# Reading a nanobody interface on a phosphatase-like domain

The target is the beta-lactamase hydrolase-like protein phosphatase-like domain-containing protein from Alphaproteobacteria, and the binder is a nanobody.

Target sequence: MTDFRRVTDDLSVSPQIRVEDVEEAARQGFRTIINNRPDGETPDQPPSREIEAAAQAAGLAYFHIPVTGGPTPQQVETTGKVLADAARPVLAFCRSGTRSIVTWSLCQAASGARPRDELVELGRQAGYDLSGVLGG

Starting nanobody: EVQLLESGGGLVQPGGSLRLSCAASGRSISDYAMAWFRQAPGKERELVSEIQWDGTTKYADSVKGRFTISRDNSKNTLYLQMNSLKPEDTAVYYCNAWRERPNRMDLYWGQGTLVTVSS

Predicted complex (target, then binder):
């Protein structure tokens, strides 16, 4: 059973997905997967390359943008470019989904696409407290 | 809230040493992971070294054996001892602190301190 947490019509975030969850993401209509988790964080973690192979087999675009600690300004910029061009909807994951929604929210704030208080509320509705990065 | 202030940067000859400090204020950082990142002109910001709240450390391959990360929780301060410096170590060095919970992150960056290694 998957735990894809909807943030907007265009973005959902998730804890670590399994290789078999990629087919379910495709079945639910996702077109792009972003992996925000560095390889090797836990011994049981599927490697990025295996999830990428499953995404390719299912016809999904795949990006590995690993975030250690908080996202750097370059990672925020890179993620913004990917999101601007990606086929929607997008599923982004890391260990708990937190780094994924944090990175997305910083992209949104930097571009001015959404006010910070709206981003904090979207986070809350998806099960995340973004006030520690957005000041809300 | 946490504010991070780096110091100890400067001009040094190849083979020299510097010690960077990052003083945290506003609250204790004892349960935070902390790291040094660096950014050379025209390059992406890269991880140099990381230290967890339990003292576990990690180093980029390019600095192993030359740099030592440490923390002093009683002074709320992170350090980077940089020995055997090379011109390729020239960069702005940034202090970073984060605490990640299953549904929340607290994230802070310092403003950076410039290290120049030149002959």
């Amino acid at each position: 059973m998957t735990d894809f947490r909807r943030v907007t019509d265009d973005l959902s975030v998730s804890p670590q997905i399994r290789v078999e969850d990629v087919e379910e993401a495709a079945r639910q209509g996702f077109r792009t997967i972003i992996n925000n988790r560095p390889d090797g964080e836990t011994p049981d973690q599927p490697p990025s390359r295996e999830i990428e192979a499953a995404a390719q087999a299912a016809g999904l675009a795949y990006f590995h943008i690993p975030v250690t600690g908080g996202p750097t300004p370059q990672q925020v910029e890179t993620t913004g470019k990917v999101l601007a061009d990606a086929a929607r909807p997008v599923l982004a994951f890391c260990r708990s989904g937190t780094r994924s929604i944090v990175t997305w929210s910083l992209c949104q704030a930097a571009s001015g696409a959404r006010p910070r208080d709206e981003l904090v509320e979207l986070g809350r509705q998806a099960g995340y407290d973004l006030s520690g990065v957005l000041g809300g | 809230e946490v504010q991070l202030l780096e110091s100890g940067g400067g001009l040094v000859q190849p083979g020299g040493s510097l010690r960077l400090s990052c003083a945290a204020s506003g609250r204790s950082i004892s349960d935070y992971a902390m790291a040094w990142f660096r950014q050379a002109p025209g390059k992406e910001r890269e991880l140099v070294s990381e230290i967890q709240w339990d003292g576990t450390t990690k180093y980029a391959d390019s600095v192993k054996g030359r740099f030592t990360i440490s923390r002093d929780n009683s002074k709320n301060t992170l350090y980077l001892q940089m020995n055997s410096l090379k011109p390729e170590d020239t960069a702005v060095y940034y202090c970073n602190a984060w605490r990640e919970r299953p549904n929340r992150m607290d994230l802070y960056w310092g403003q950076g301190t410039l290290v120049t290694v030149s002959s």

The structures and binding effects described here are all computed estimates, and no experiment has tested them.

## CDR2 and the first half of CDR3

Candidate 1 changed the starting design, the first parent, with three mutations: E50P in CDR2, and N96P and R101N in CDR3. The modelled interaction stayed about as strong, so the parent was kept. Neither residue 50 nor residue 96 had a steady target contact before or after. R101 had only brushed the target's S96 and T98, whereas N101 formed a backbone hydrogen bond to T98. The framework residue L47 also settled against the target's T68. These small gains did not register as stronger predicted binding.

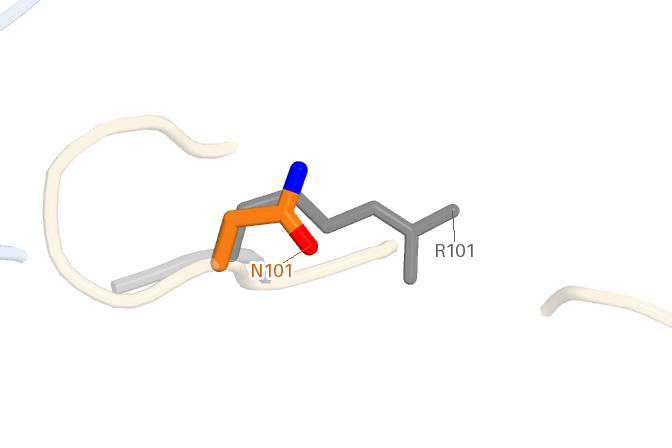
R101N in close-up, with the old side chain in gray and the new one in orange; no target residue is close enough to be drawn. Dashes in these pictures mark polar contacts in a single prediction; the discussion ignores those that don't recur across predictions.

Candidate 2 carried E50M in CDR2 with R101I and D106S in CDR3. In silico it performed on a par with the parent, which again stayed in place. M50 reached the target's T68, which E50 had not, while I101 and S106 made only the same kind of slight contact as the residues they replaced, near T98 and G132. Swapping side chains that hardly meet the target would be expected to change little.

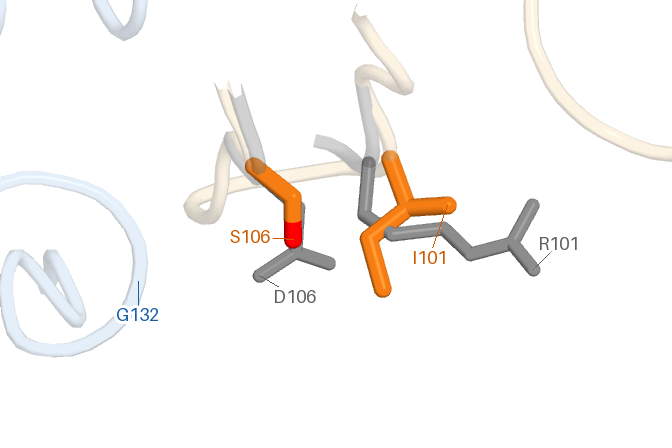
R101I and D106S in close-up, with the target's G132.

Candidate 3 paired two neighbouring CDR3 mutations, E100Q and R101T. It outperformed the parent in silico and became the new parent. E100 had formed a salt bridge with the target's R99; Q100 gave that up and rested on T98 instead. T101 still only grazed T98. Losing a salt bridge does not obviously strengthen an interface, so the contacts leave this gain unexplained, and the two mutations cannot be separated.

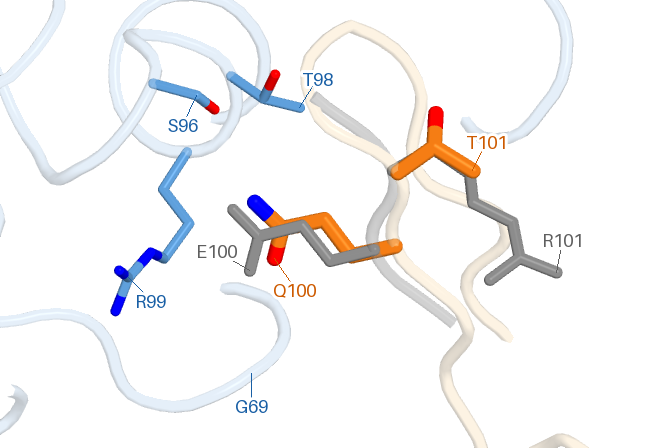
E100Q and R101T in close-up, with the target's G69, S96, T98 and R99.

Candidate 4 introduced T101P and D106E, both in CDR3. It underperformed the parent, which was retained. E106 brushed G132 much as D106 had, but P101 lost its slight contact with T98, and the neighbouring P102 lost its backbone hydrogen bonds to the target's S96 and T98. Proline is rigid, so it may have disturbed the backbone here, though D106E came along with it.

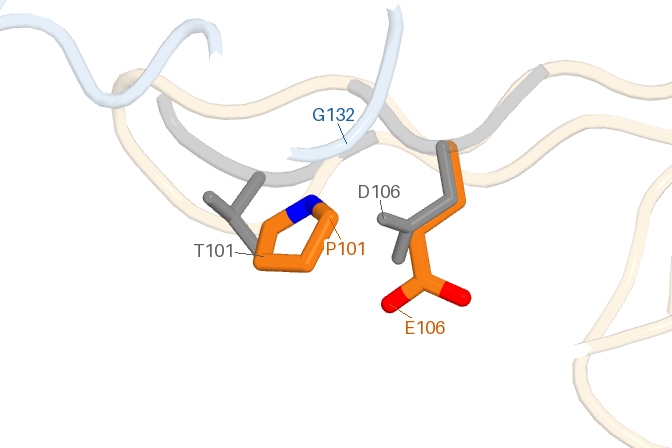
T101P and D106E in close-up, with the target's G132.

## The middle of CDR3

Candidate 5 made three CDR3 mutations at once: W98T, P102A and M105H. The modelled interaction became much weaker, and the parent stayed. In that parent, W98 lay against the target's G69, P102 held backbone hydrogen bonds to S96 and T98, and M105 nestled among G69, G70, V102 and V133. The variant's placement was too uncertain for its new contacts to be read. Replacing a large aromatic and a greasy side chain with more polar ones plausibly cost nonpolar contact, but the share of each mutation is unknown.

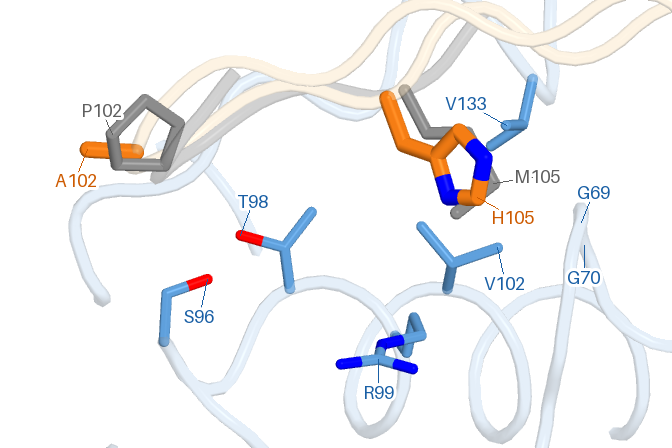
P102A and M105H in close-up, with the target's G69, G70, S96, T98, R99, V102 and V133.

Candidate 6 altered three consecutive CDR3 residues with P102H, N103D and R104N. Its predicted binding was weaker than the parent's, so it was not carried forward. H102 kept both backbone hydrogen bonds, and D103 kept its contacts with the target's Y128 and D129 while adding a backbone hydrogen bond to T98. The clear loss was at 104, where R104 had formed a salt bridge with D129 and a hydrogen bond to S131, and N104 merely touched D129. Asparagine has no charge to pair with that aspartate, which may account for part of the drop.

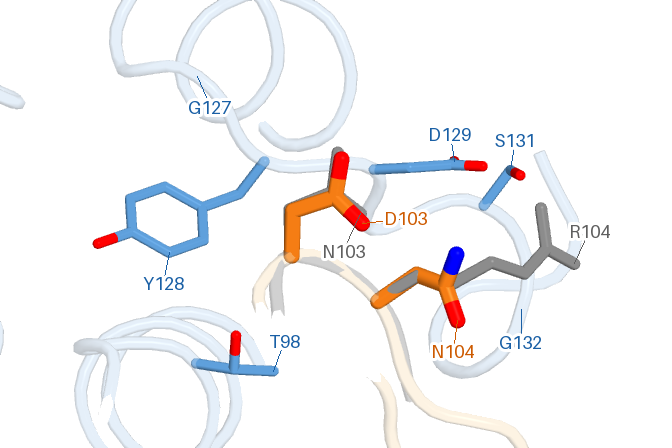
N103D and R104N in close-up, with the target's T98, G127, Y128, D129, S131 and G132.

Candidate 7 combined Q100S and D106H in CDR3. It fell below the parent in silico, and the parent remained. S100 only skimmed T98, where Q100 had rested firmly, and M105 lost its contact with G69. H106 touched G132 as lightly as D106 had. Serine's shorter side chain probably explains the thinner contact at T98, although the effect of D106H cannot be ruled out.

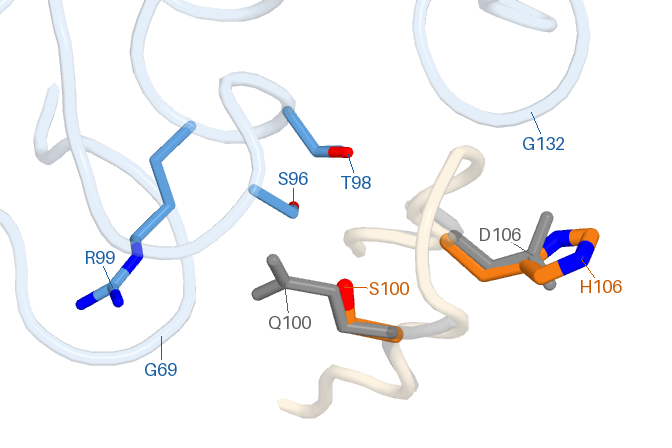
Q100S and D106H in close-up, with the target's G69, S96, T98, R99 and G132.

Candidate 8 brought together P102W, N103P and L107M, all in CDR3. The modelled interaction was far weaker, and the parent held its place. Before the change, P102 bonded through its backbone to S96 and T98, N103 met Y128 and paired backbone to backbone with D129, and L107 sat on G70. No reliable placement emerged for the variant, so its contacts cannot say which mutation did the damage.

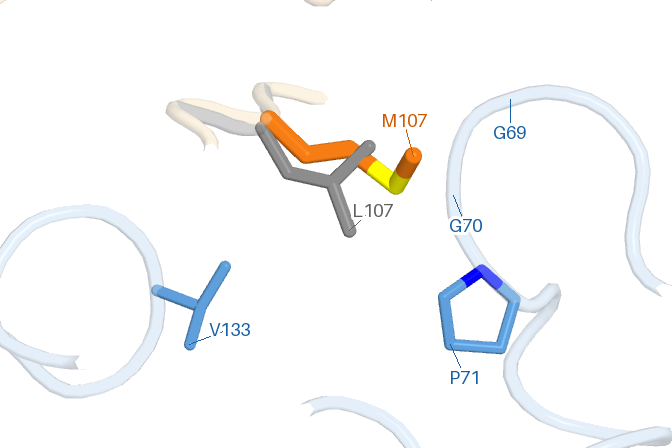
L107M in close-up, laid onto the earlier design's pose, with the target's G69, G70, P71 and V133.

## Facing Y128 and D129

Candidate 9 joined N103W to R104K in CDR3. It underperformed the parent by a wide margin and was dropped. W103 actually touched more of the target, adding R5 and S96 to Y128, and kept its backbone pairing with D129. K104 kept the salt bridge with D129 but lost the hydrogen bond to S131. That one loss seems too small for so large a drop, so the contacts do not fully explain it.

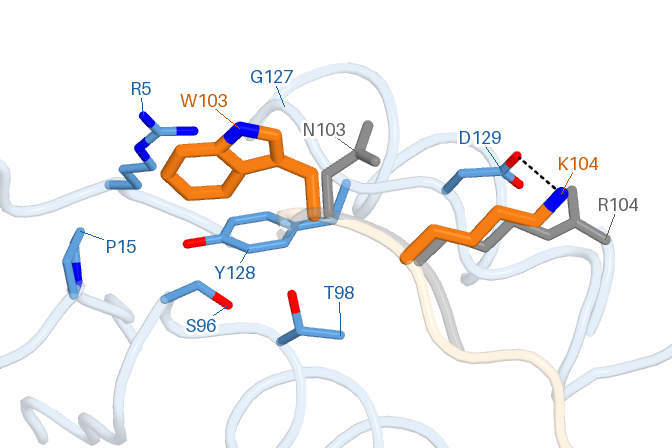
N103W and R104K in close-up, with the target's R5, P15, S96, T98, G127, Y128 and D129.

Candidate 10 tested P102K, N103D and R104K together in CDR3. Its predicted binding was weaker, and the parent was kept. K102 retained the backbone hydrogen bonds to S96 and T98, D103 retained its contacts with Y128 and D129, and K104 retained the salt bridge with D129. Only the hydrogen bond from residue 104 to S131 was lost. A second possible cost is D103, which places a negative charge near the negative D129.

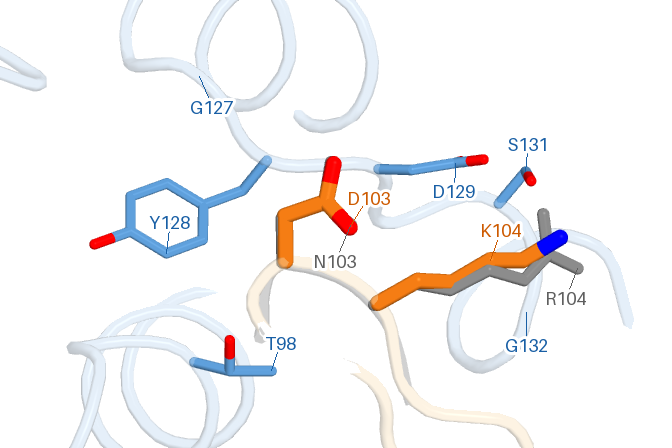
N103D and R104K in close-up, with the target's T98, G127, Y128, D129, S131 and G132.

Candidate 11 contained R104N and D106L, again in CDR3. It came out weaker than the parent in silico, so the parent stayed. N104 lay on D129 without the salt bridge or the hydrogen bond to S131. L106 pressed more firmly on G132 than D106 had, yet M105 lost its contact with G69. The missing charge at 104 is a reasonable suspect, but two mutations were made.

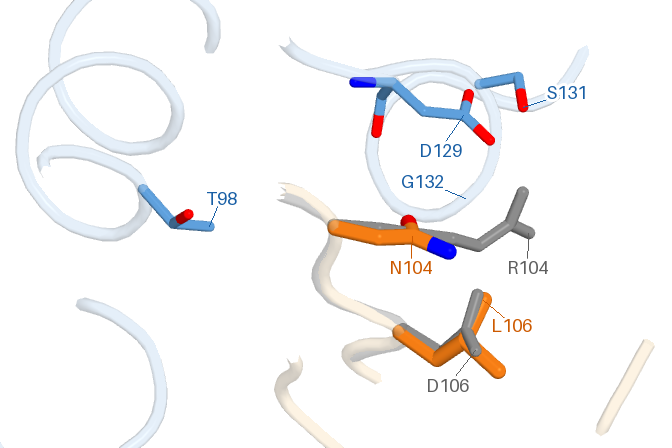
R104N and D106L in close-up, with the target's T98, D129, S131 and G132.

Candidate 12 kept the same D106L but paired it with R104Y. The modelled interaction was about as strong as the parent's, and the parent was not replaced. Y104 also lacked the salt bridge and the bond to S131, but it lay against both D129 and G132, while W98 gained T68 and M105 gained T98. Because candidates 11 and 12 differ only at residue 104, tyrosine is predicted to suit this position better than asparagine, perhaps because its larger aromatic ring offers more contact.

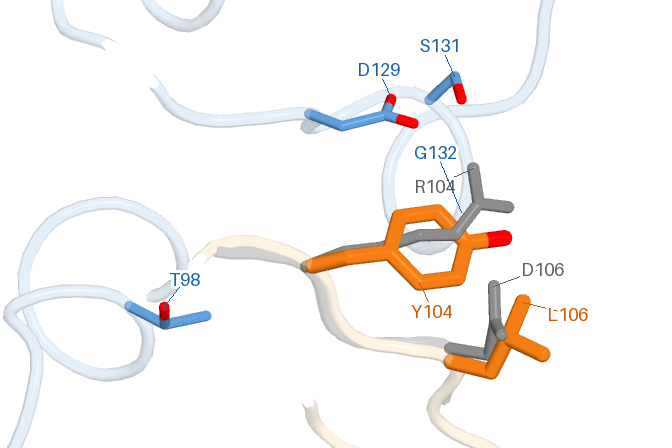
R104Y and D106L in close-up, with the target's T98, D129, S131 and G132.

## The end of CDR3, around G69, G70 and V133

Candidate 13 put M105L beside D106G in CDR3. It was modelled as a much weaker binder, and the parent remained. L105 left G69, G70 and V102 for T98, D129 and L130, keeping only V133. W98 gained contacts with G70 and T98 and a side-chain hydrogen bond to the backbone of G69, but P102 lost its backbone bonds to S96 and T98, and N103 lost Y128. Glycine is flexible and may have let the loop shift, though M105L could have contributed.

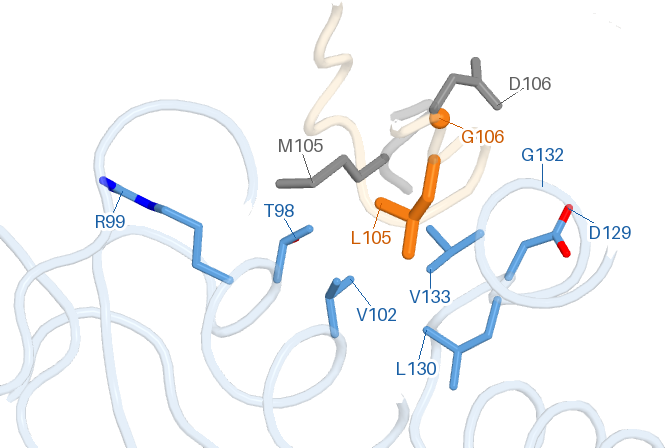
M105L and D106G in close-up, with the target's T98, R99, V102, D129, L130, G132 and V133.

Candidate 14 had M105L once more, now with Q100E and N103R in CDR3. It outperformed the parent in silico and took over as the parent. E100 restored the salt bridge with R99. R103 kept its contacts with Y128 and D129 and added a backbone hydrogen bond to T98, and T101 formed one there too. L105 stayed on G69, V102 and V133, and W98 reached T68. The opposite charges of E100 and R99 suit each other, but the gain belongs to the three mutations jointly.

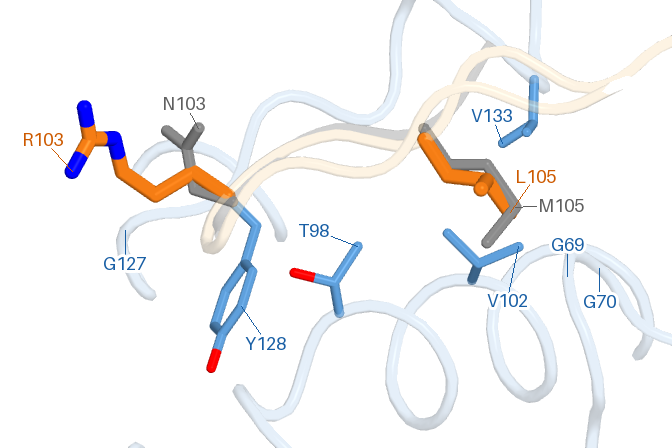
N103R and M105L in close-up, with the target's G69, G70, T98, V102, G127, Y128 and V133.

Candidate 15 added I29L in CDR1 and L107F at the end of CDR3. The modelled interaction grew stronger, and this design became the parent. Residue 29 had no steady target contact before or after. L107 had sat on G70 alone, while F107 also met P71, L106 and V133. Around it, W109 gained a side-chain hydrogen bond to the backbone of P71, and F37 moved from T72 to T68, but R45 lost its contacts with P73 and Q74. Phenylalanine's larger nonpolar ring probably fits these mostly nonpolar neighbours well, although I29L was not tested separately.

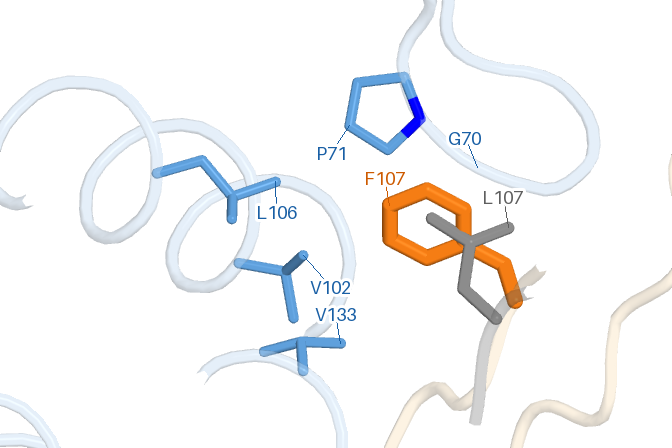
L107F in close-up, with the target's G70, P71, V102, L106 and V133.

Candidate 16 reversed that last change with F107L and added E50Q in CDR2 and T101Y in CDR3. It performed far worse than the parent in silico, and the parent stayed. L107 shrank back to G70 alone. Y101 lost its backbone hydrogen bond to T98, E100 no longer lay against R99, R104 lost its salt bridge with D129, and R103 came near the target's R5, which has the same charge. Q50 brushed T68 just as E50 had. The smaller side chain at 107 may be part of the cause, but losses were spread across the interface.

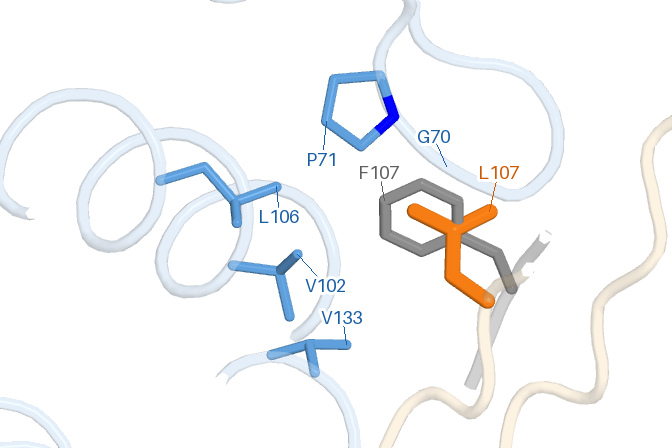
F107L in close-up, with the target's G70, P71, V102, L106 and V133.

Candidate 17 changed R104Q and L105Y in CDR3. Its predicted binding was weaker, and the parent was kept. Q104 still touched D129 but, being uncharged, could not form the salt bridge. Y105 gave up V102 for G69 and R99, with a side-chain hydrogen bond to the backbone of G69, and N96 also reached G69. P102 lost its backbone bond to S96. The lost charge pairing may have outweighed the new contacts.

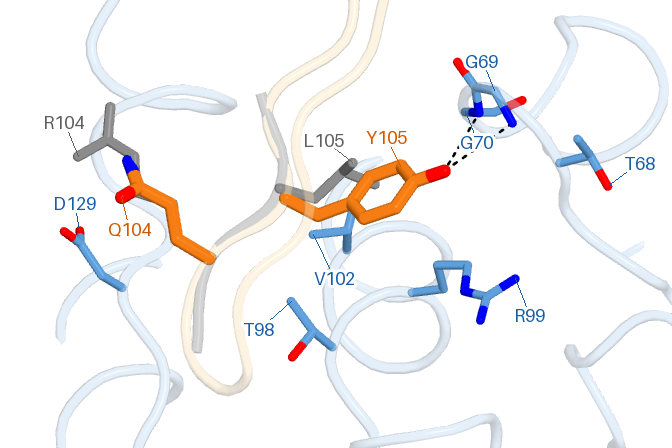
R104Q and L105Y in close-up, with the target's T68, G69, G70, T98, R99, V102 and D129.

The best design overall was therefore candidate 15, predicted to bind far more strongly than the starting nanobody. It differs from the start by I29L, R101T, N103R, M105L and L107F; residue 100 is glutamate again, as it was at the outset.

Final nanobody: EVQLLESGGGLVQPGGSLRLSCAASGRSLSDYAMAWFRQAPGKERELVSEIQWDGTTKYADSVKGRFTISRDNSKNTLYLQMNSLKPEDTAVYYCNAWRETPRRLDFYWGQGTLVTVSS

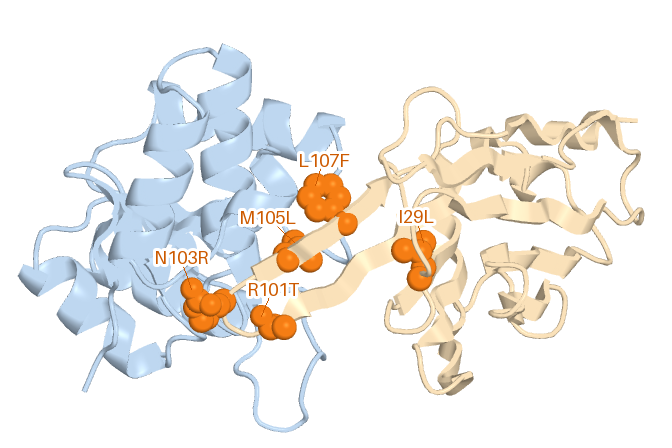
The whole final complex, with the target in pale blue, the binder in pale orange, and the side chains that differ from the start as orange spheres.

## What this target wants from a binder

The predictions favor a CDR3 that carries most of the interface. Near its end, they favor a large nonpolar side chain at 107: phenylalanine reached G70, P71, L106 and V133, and it was present in the best design and absent from a much weaker one, though other mutations came along each time. Position 105 seems to want a nonpolar side chain near V102. Leucine served there in the best design but also appeared in a poor candidate beside D106G, so its surroundings matter.

At 104, arginine is the favored choice, pairing with D129. Lysine kept that salt bridge and still appeared only in weaker candidates, as did asparagine and glutamine, while tyrosine held level alongside D106L. At 103, arginine was part of a gain, whereas aspartate, tryptophan and proline appeared only in losing combinations.

P102 is best left alone: every candidate that replaced it was predicted to be weaker, even when the backbone bonds to S96 and T98 survived. Threonine at 101 accompanied the gains, while proline and tyrosine there came with losses. At 100, glutamate can pair with R99, but glutamine also featured in an improvement, so the charge looks helpful rather than essential. W98 is worth keeping for its contact with T68 and G69, though its only replacement was tested alongside two others.

Residue 106 touches the target lightly, yet no replacement there brought a gain, and the candidate with glycine fared especially badly. Residue 50 offers little leverage. Above all, the predictions advise against judging a mutation by the number of contacts it adds: N103W touched more of the target and still belonged to a much weaker candidate.